# Editing a minibinder against a hemerythrin HHE domain protein

The target was a hemerythrin HHE cation binding domain-containing protein from Rhodobacterales.

Target sequence: MCPQIDQPPPRDDGTRPVDLRRYGNPLDALAADHYRQRLILADLERLAASIDRDNDDVAALLMHIEIEMPMHTLDEDEDLFPLLRRRAAPEDRMDRLLARLDAEHDSIKALAAEVRDILRGVLAGDMPGDRTPLHGFTSAYRRHMILENAVLLSLARARLTQADLADLRSRMAARRGLDLALETGPREDRNAQ

Starting binder sequence: MEKKNHTIEAFKTDSGEKYVEATLSNGITLTLDPEIDFESYLPSSDDGSAIFVEVWNDDFDMMGSALLDAEQYAAFSEALLEMLDLLDEM

Predicted structure:
Amino acid sequence: MCPQIDQPPPRDDGTRPVDLRRYGNPLDALAADHYRQRLILADLERLAASIDRDNDDVAALLMHIEIEMPMHTLDEDEDLFPLLRRRAAPEDRMDRLLARLDAEHDSIKALAAEVRDILRGVLAGDMPGDRTPLHGFTSAYRRHMILENAVLLSLARARLTQADLADLRSRMAARRGLDLALETGPREDRNAQ
Amino acid sequence: MEKKNHTIEAFKTDSGEKYVEATLSNGITLTLDPEIDFESYLPSSDDGSAIFVEVWNDDFDMMGSALLDAEQYAAFSEALLEMLDLLDEM
């Protein structure tokens, strides 16, 4: 046996969709989404440079664009942002931050539609002629994630109460059709009778 | 009356790539471009006196870090929003 003292963090390695059931704090699940999204963007850039990719890899990218990204955006738009608006202090400039993020979500949705069409074409055996939309999408999304990673999540950790976090987690679970009371991690199972 | 405690300059390389530099009131200089990502951590102390900010590239190499007090972090956040606005306008 080769013992390891410095194990990687217990979070997902980004190769699979984030499993909300593994996270007690929903902000950690959102951060894990952002880590995975960075890996997906790197894969999209590699596809932009060359379309010589396994169809299974392209199908995974398409599933991310069609399913995972919209789910993550809804977690933010419908659940997180309203909580932050209620908890904001004047010095947070929350309205300015969220207005920018909302506008970026709209722009990214439009770019994602172009990416989706390219990926569907690749799966259908088409050779996409113009791959510029892949670069436009990855560039816009990287800038968007800078603001979310550096400012949004830090404010959320500082402002949201434990009750807010439980509410957020519950709403995210409902969106996924999950019953977390029976699927929560060891800490919450410790008190089960 | 609010006084800005940072300066922001926008640059464009010969190849047309844009970047922005911000110099905070404490002398810390930040560079923002699309290949750099920011991560922040909540302070480890109960009083919230410090926030650790890390900058990582796409290869997950740490490009830099800073330990900011609350005033410096507020200036960092404002500078970041201004930098993003300037990049969008360039």
């Amino acid at each position: 046996m080769c013992p390891q003292i410095d194990q990687p963090p217990p979070r997902d390695d980004g190769t699979r969709p984030v499993d909300l059931r593994r996270y007690g704090n929903p902000l950690d699940a959102l951060a894990a989404d952002h880590y995975r999204q960075r890996l997906i963007l790197a894969d999209l850039e590699r596809l932009a440079a060359s379309i010589d990719r396994d169809n299974d890899d392209v199908a995974a990218l398409l599933m991310h664009i069609e399913i995972e990204m919209p789910m993550h955006t809804l977690d933010e738009d419908e659940d997180l942002f309203p909580l932050l608006r209620r908890r904001a202090a004047p010095e947070d400039r929350m309205d300015r931050l969220l207005a920018r993020l909302d506008a970026e979500h709209d722009s990214i949705k439009a770019l994602a539609a172009e990416v989706r069409d390219i990926l569907r074409g690749v799966l259908a055996g088409d050779m996409p002629g113009d791959r510029t939309p892949l670069h436009g999408f990855t560039s816009a999304y990287r800038r968007h994630m800078i603001l979310e990673n550096a400012v949004l999540l830090s404010l959320a950790r500082a402002r949201l109460t434990q009750a807010d976090l439980a509410d957020l987690r519950s709403r995210m679970a409902a969106r996924r059709g999950l019953d977390l009371a029976l699927e929560t991690g060891p800490r919450e199972d410790r008190n089960a009778q | 009356m609010e006084k800005k405690n940072h300066t922001i300059e926008a640059f464009k390389t010969d190849s047309g790539e844009k970047y922005v530099e911000a110099t905070l009131s404490n002398g810390i200089t930040l560079t923002l471009d699309p290949e750099i990502d920011f991560e922040s951590y909540l302070p480890s102390s109960d009083d919230g006196s410090a926030i650790f900010v890390e900058v990582w590239n796409d290869d997950f190499d740490m490009m830099g870090s800073a330990l900011l007090d609350a005033e410096q972090y507020a200036a960092f956040s404002e500078a970041l929003l201004e930098m993003l606005d300037l990049l969008d306008e360039m």

All structures and binding outcomes described here were computed by a predictive model, and none was measured in an experiment.

## 1. E39D, S40E and L80R

The variant carrying E39D, S40E and L80R was predicted to bind worse than the starting design, which remained the current lead. In the binder's fourth strand, E39 had formed a salt bridge with target R38, while S40 had hydrogen-bonded to target S154 and the backbone of N149 and A150. On the binder's helix, L80 had rested against target I146.

The variant could not be placed reliably, so its contacts were unknown. Putting charges in place of a small polar residue and a packed leucine may have been costly, since charged groups resist losing their surrounding water.

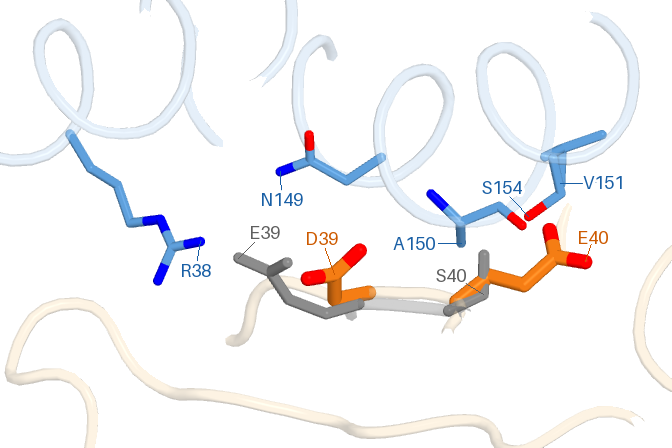
S40E and E39D are laid onto the earlier design's pose, with old side chains in gray, new ones in orange and target residues, including R38, N149, A150 and S154, in blue. These views use one predicted model apiece and draw its polar contacts as dashes; a bond that most other predictions lack is treated as absent in the text.

## 2. L42F, F60M and E78D

Together, L42F, F60M and E78D were predicted to be neutral, and the current lead was kept. In a shifted pose, binder F42 lay against target S154 and A158, whereas leucine had met R157. Binder M60 only grazed target R38, giving up the ring's packing against Y35, R38 and L39. Binder D78 kept the salt bridge to target R93 and added one to R96, which binder D85 lost. These exchanges may have offset one another.

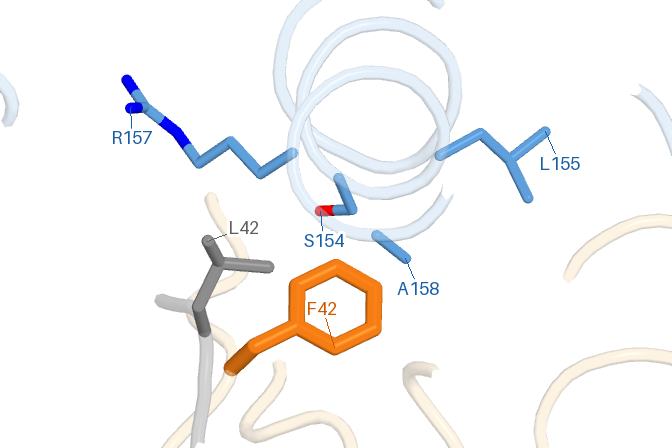
L42F is shown with target S154, L155, R157 and A158.

## 3. I36V and L81A

With I36V and L81A, computed binding stayed about the same, so neither edit was retained. Binder position 36 brushed target I146 with either side chain. Alanine at binder position 81 lost leucine's packing against target R96 and L147, but made a backbone hydrogen bond to R100. The pose shifted, bringing binder F52 and L67 against target P3. A large side chain at binder position 81 appeared dispensable.

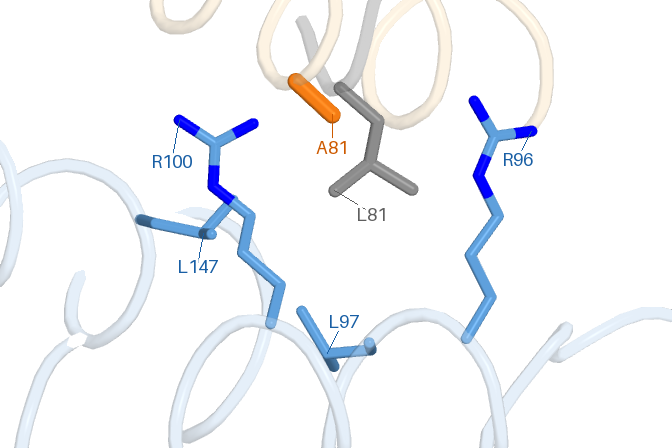
L81A appears beside target R96, L97, R100 and L147.

## 4. P34N and F76Q

The pair P34N and F76Q was predicted to diminish binding and was dropped. Binder P34 had made only glancing contact with target R142, while binder F76 had packed against target A150. No dependable pose emerged. Replacing an aromatic ring with a polar amide next to a nonpolar residue was a plausible cause, though removing proline could also have loosened the binder's loop.

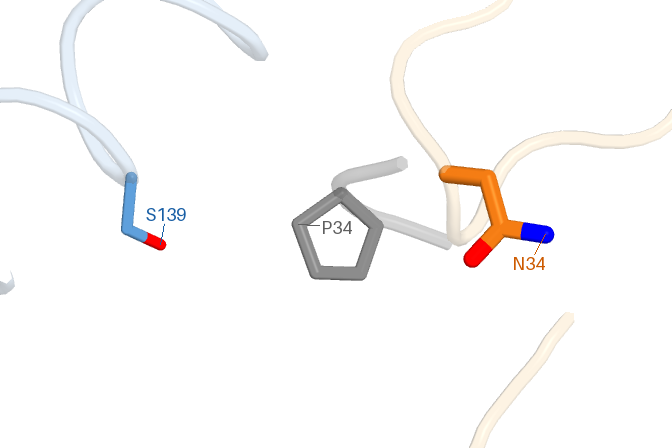
P34N is drawn with target S139.

## 5. I36S and F60D

Introducing I36S and F60D left predicted binding essentially unchanged, and the current lead stood. Binder S36 skimmed target I146 just as isoleucine had. Binder D60 made no lasting contact, losing the packing against target Y35, R38 and L39. Elsewhere, binder E35 gained a salt bridge to target R142, while binder E39 lost its bridge to target R38. Again, the ring at binder position 60 seemed replaceable.

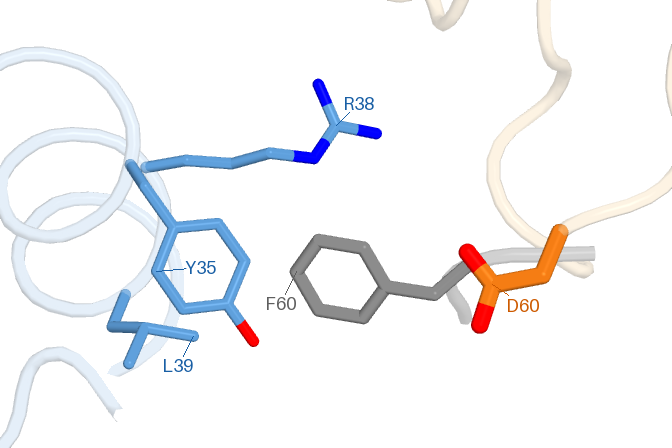
F60D is shown near target Y35, R38 and L39.

## 6. F38I, S40A and L81M

The combination of F38I, S40A and L81M was predicted to boost binding, and this variant became the current lead. In the binder's fourth strand, I38 covered target I146 and A150 as phenylalanine had. Binder A40 traded serine's hydrogen bonds for packing against target A150 and a backbone hydrogen bond to S154. Binder M81 made a backbone hydrogen bond to target R100 in place of leucine's packing against R96 and L147.

Hydrogen bonds also appeared from binder P34 to target R142 and from binder S44 to target Q4. Compact nonpolar side chains may have fitted better around target A150, but no edit could be credited alone.

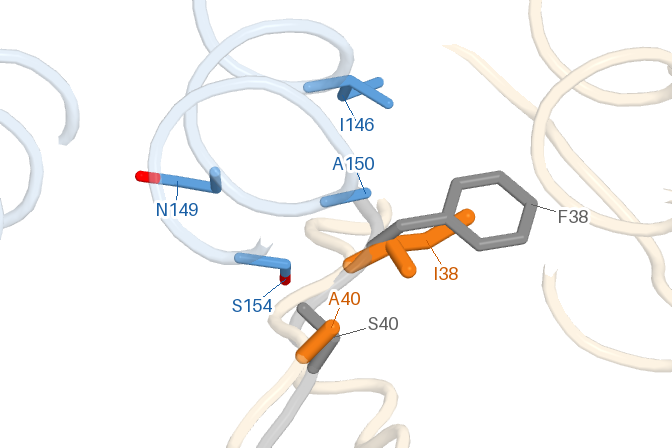
S40A and F38I are shown with target I146, N149, A150 and S154.

## 7. I38Q and M81I

Combining I38Q with M81I gave a large predicted loss, so the current lead was kept. Binder I38 had sat on target I146 and A150, and the backbone of binder M81 had bonded to target R100. The new contacts could not be established. Glutamine probably suited that nonpolar patch poorly, although isoleucine, which branches close to the backbone, might also have fitted the helix less well than methionine.

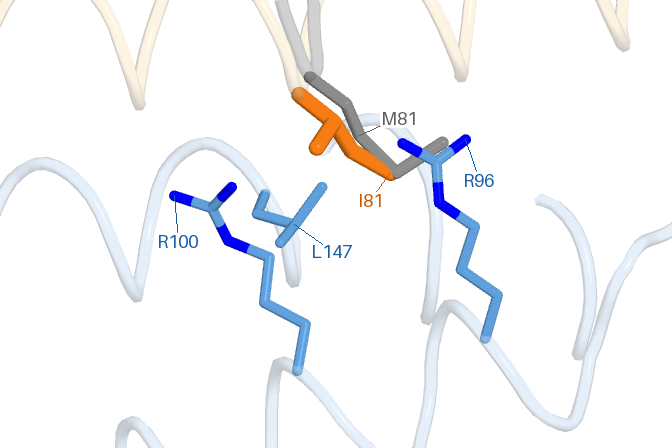
M81I is pictured with target R96, R100 and L147.

## 8. M62A, F76V and M81Q

After M62A, F76V and M81Q, computed binding went down sharply, and the variant was set aside. Binder M62 had held no stable contact, whereas F76 had packed against target A150 and M81 had bonded to target R100. The variant's pose was uncertain. As in variant 4, a predicted loss accompanied removal of binder F76, suggesting that its large ring mattered, though neither variant isolated it.

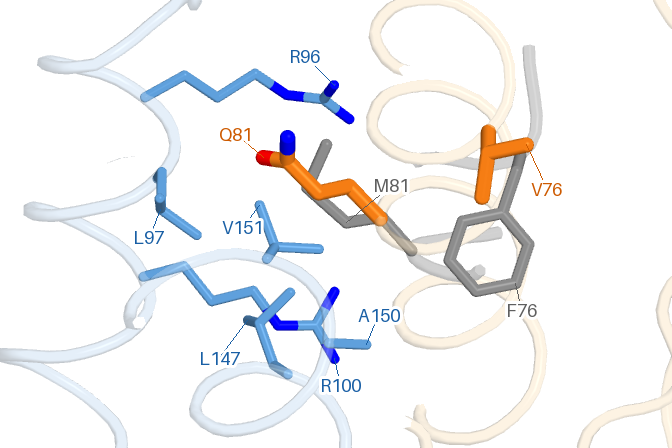
M81Q and F76V appear with target R96, R100, L147, A150 and V151.

## 9. E39Y and F52T

The edits E39Y and F52T made little difference to predicted binding and were not carried forward. Binder Y39 leaned on target N149 as glutamate had, while binder T52 lost phenylalanine's contact with target I5. Binder Y41 picked up packing against target I5 and Q7, perhaps compensating for this and for the hydrogen bonds lost by binder D37 and S44.

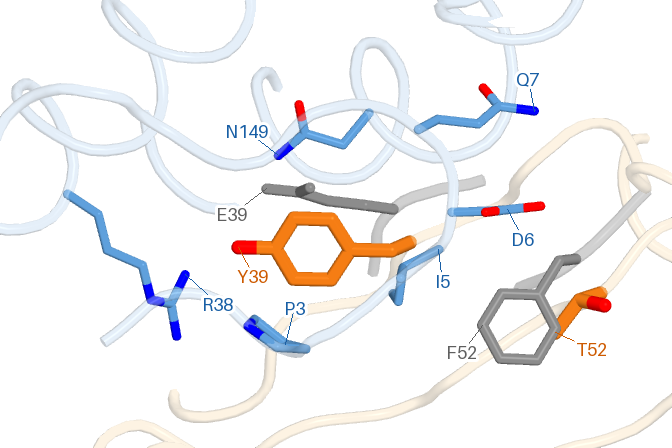
E39Y and F52T are drawn with target residues including I5, Q7, R38 and N149.

## 10. E39T and M81Y

A variant with E39T and M81Y was predicted to bind about as well as the current lead, which stayed in place. Binder T39 kept only a faint contact with target N149. Binder Y81 spread across target R96, L97, R100 and L147, where methionine had offered a backbone hydrogen bond. However, binder P34, A40 and S44 lost backbone hydrogen bonds, which may have cancelled any benefit from the broader packing.

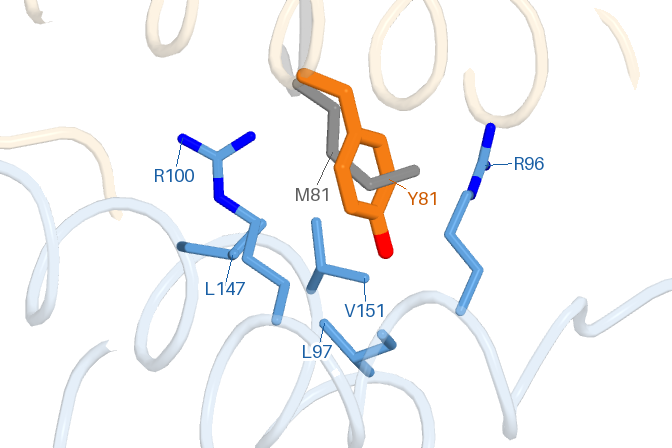
M81Y is shown among target R96, L97, R100, L147 and V151.

## 11. L84R and L87V

On the binder's helix, L84R and L87V were predicted to be strongly deleterious and were discarded. Binder L84 had nestled against target R143 and L147, and binder L87 had met target R143 through packing and a backbone hydrogen bond. No reliable placement was found. Arginine would have brought a positive charge beside a target arginine and leucine, a likely mismatch, and the shorter valine may have added to the cost.

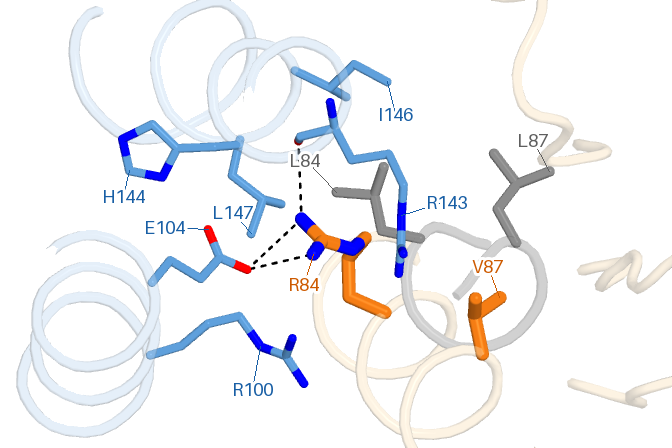
L84R and L87V appear with target R100, R143, I146 and L147.

## 12. L32I, D37S and P43K

Computed binding held roughly level with L32I, D37S and P43K, leaving the current lead unchanged. Binder I32 lost leucine's contact with target I146. Binder S37 scarcely reached target R38, giving up aspartate's salt bridge there and its hydrogen bond to N149. In possible compensation, binder K43 lay along target I5 and D6 and bonded to the D6 backbone, where proline had only brushed Q4 and I5.

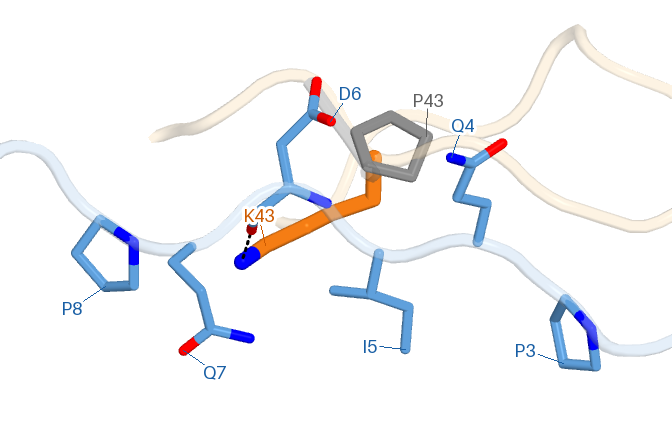
P43K is shown alongside target residues P3 through P8.

## 13. S45A and F60G

The loop edits S45A and F60G were predicted to be neutral and were not adopted. Binder S45 had lightly touched target Q4, and binder F60 had rested on target Y35 and L39. Neither replacement held a persistent contact. With methionine, aspartate and glycine all tolerated at binder position 60, its packing seemed to contribute little.

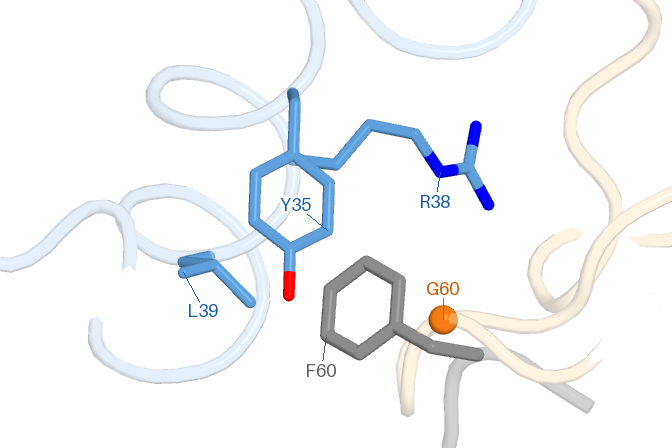
F60G is pictured with target Y35, R38 and L39.

## 14. L84W and L87D

With L84W and L87D, the binder was predicted to bind far worse, and the current lead was retained. Both binder leucines had packed against target R143, with L84 also reaching target L147. The variant gave no trustworthy pose. Tryptophan may have been too bulky, while aspartate offers little nonpolar surface and tends to destabilize helices. Together with variant 11, this suggested that at least one of the leucines was important.

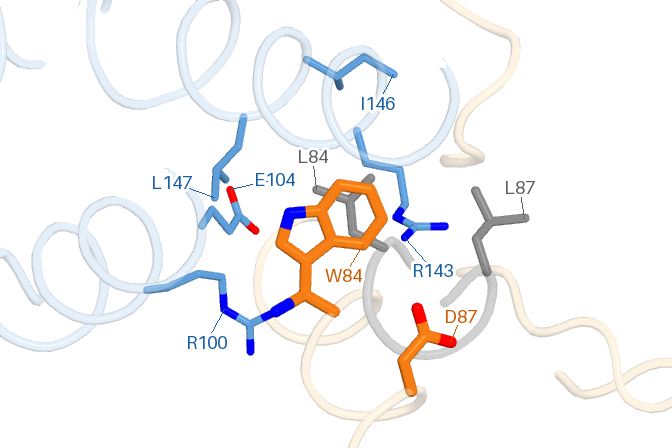
L84W and L87D are drawn with target R100, R143, I146 and L147.

## 15. F52L and D88A

Pairing F52L with D88A produced a predicted gain, making this variant the current lead. Binder L52 lost the contact with target I5. Binder A88 packed against target R143, replacing aspartate's salt bridges to R100 and R143. Binder M81 newly met target L147 and binder L84 reached target I146, while binder S44 let go of target Q4.

Exposed salt bridges often contribute little because water competes for both charges. Alanine, being small and favorable in helices, may have let the helix settle onto the nonpolar patch, though its effect was not separated from that of F52L.

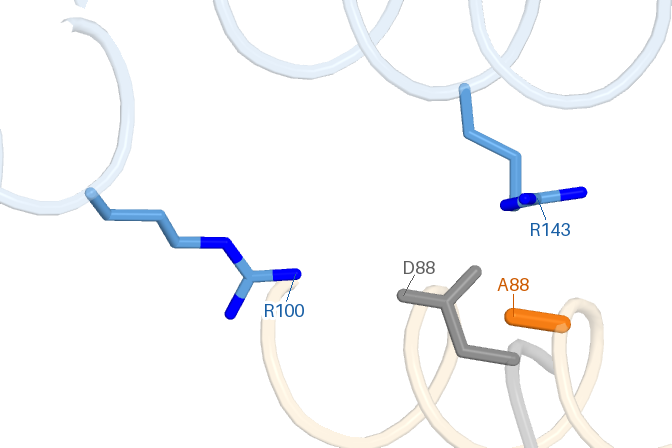
D88A is shown with target R100 and R143.

## 16. S77G, D85W and A88I

The helix edits S77G, D85W and A88I were predicted to diminish binding greatly, and none was kept. Binder S77 had grazed target V151, D85 had formed a salt bridge with target R100, and A88 had packed against target R143. Without a dependable pose, the cause stayed open. Glycine could have weakened the helix, tryptophan removed a complementary charge, and isoleucine may have crowded a spot that suited alanine.

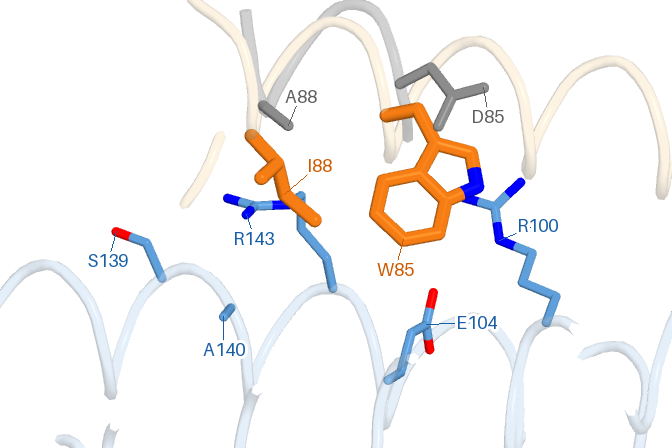
D85W and A88I are laid onto the earlier design's pose near target R100, E104, S139 and R143.

## 17. P34E and Y41W

With P34E and Y41W, computed binding went up by a wide margin, and the variant became the current lead. Where proline had only skimmed target R142, binder E34 packed against target S139, R142 and R143, hydrogen-bonded to S139 and formed a salt bridge with R143. Binder W41 lay against target R157, whereas tyrosine had contacted I5.

Glutamate plausibly supplied the reach and charge for this basic patch, and tryptophan's broad ring is a good partner for arginine, but their contributions were not separated. The predicted gain came even though binder D37 lost its salt bridge to target R38. Binder E35 gained a backbone hydrogen bond to that arginine, while also coming near the like charge of target E45.

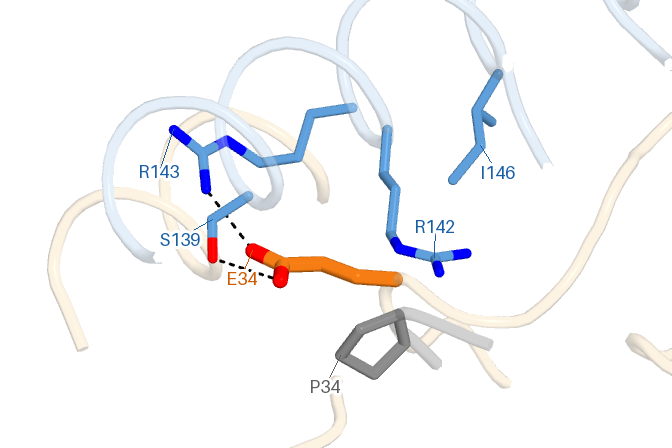
P34E appears with target S139, R142, R143 and I146.

## The resulting design

Variant 17 was the best design overall and was predicted to bind far better than the start, with a confidently modelled interface. It carried P34E, F38I, S40A, Y41W, F52L, L81M and D88A.

Final binder sequence: MEKKNHTIEAFKTDSGEKYVEATLSNGITLTLDEEIDIEAWLPSSDDGSAILVEVWNDDFDMMGSALLDAEQYAAFSEALMEMLDLLAEM

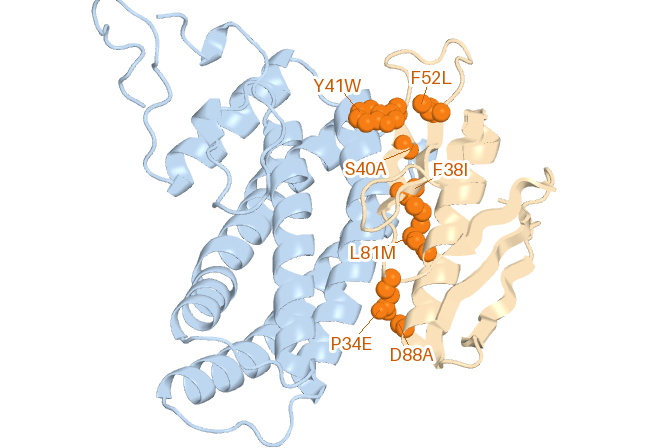
The whole final complex is shown with the target in pale blue, the binder in pale orange and the side chains that differ from the start as orange spheres.

## What this target wants from a binder

The predictions favored nonpolar cover for target I146, L147 and A150, supplied in the final binder chiefly by I38, L80, M81 and L84. They also favored keeping binder F76 and L87, and having alanine at positions 40 and 88. Because edits always came in groups, these preferences were inferences.

Around that patch, the target offered many arginines, and the best design met them with acids: binder E34 with target R143, D58 with target R38 and R142, E78 with target R93 and R96, and D85 with target R100. The aromatic binder W41 covered target R157. Not every salt bridge was needed, as those of binder D37 and D88 showed. Binder positions 36, 52 and 60 tolerated varied side chains, and position 81 accepted both alanine and tyrosine.

The predictions argued against polar residues at binder positions 38 and 76, a smaller side chain at 76, charges at 40, 80, 84 and 87, and extra bulk at 84. Glycine at 77 combined with larger nonpolar residues at 85 and 88 was also strongly disfavored.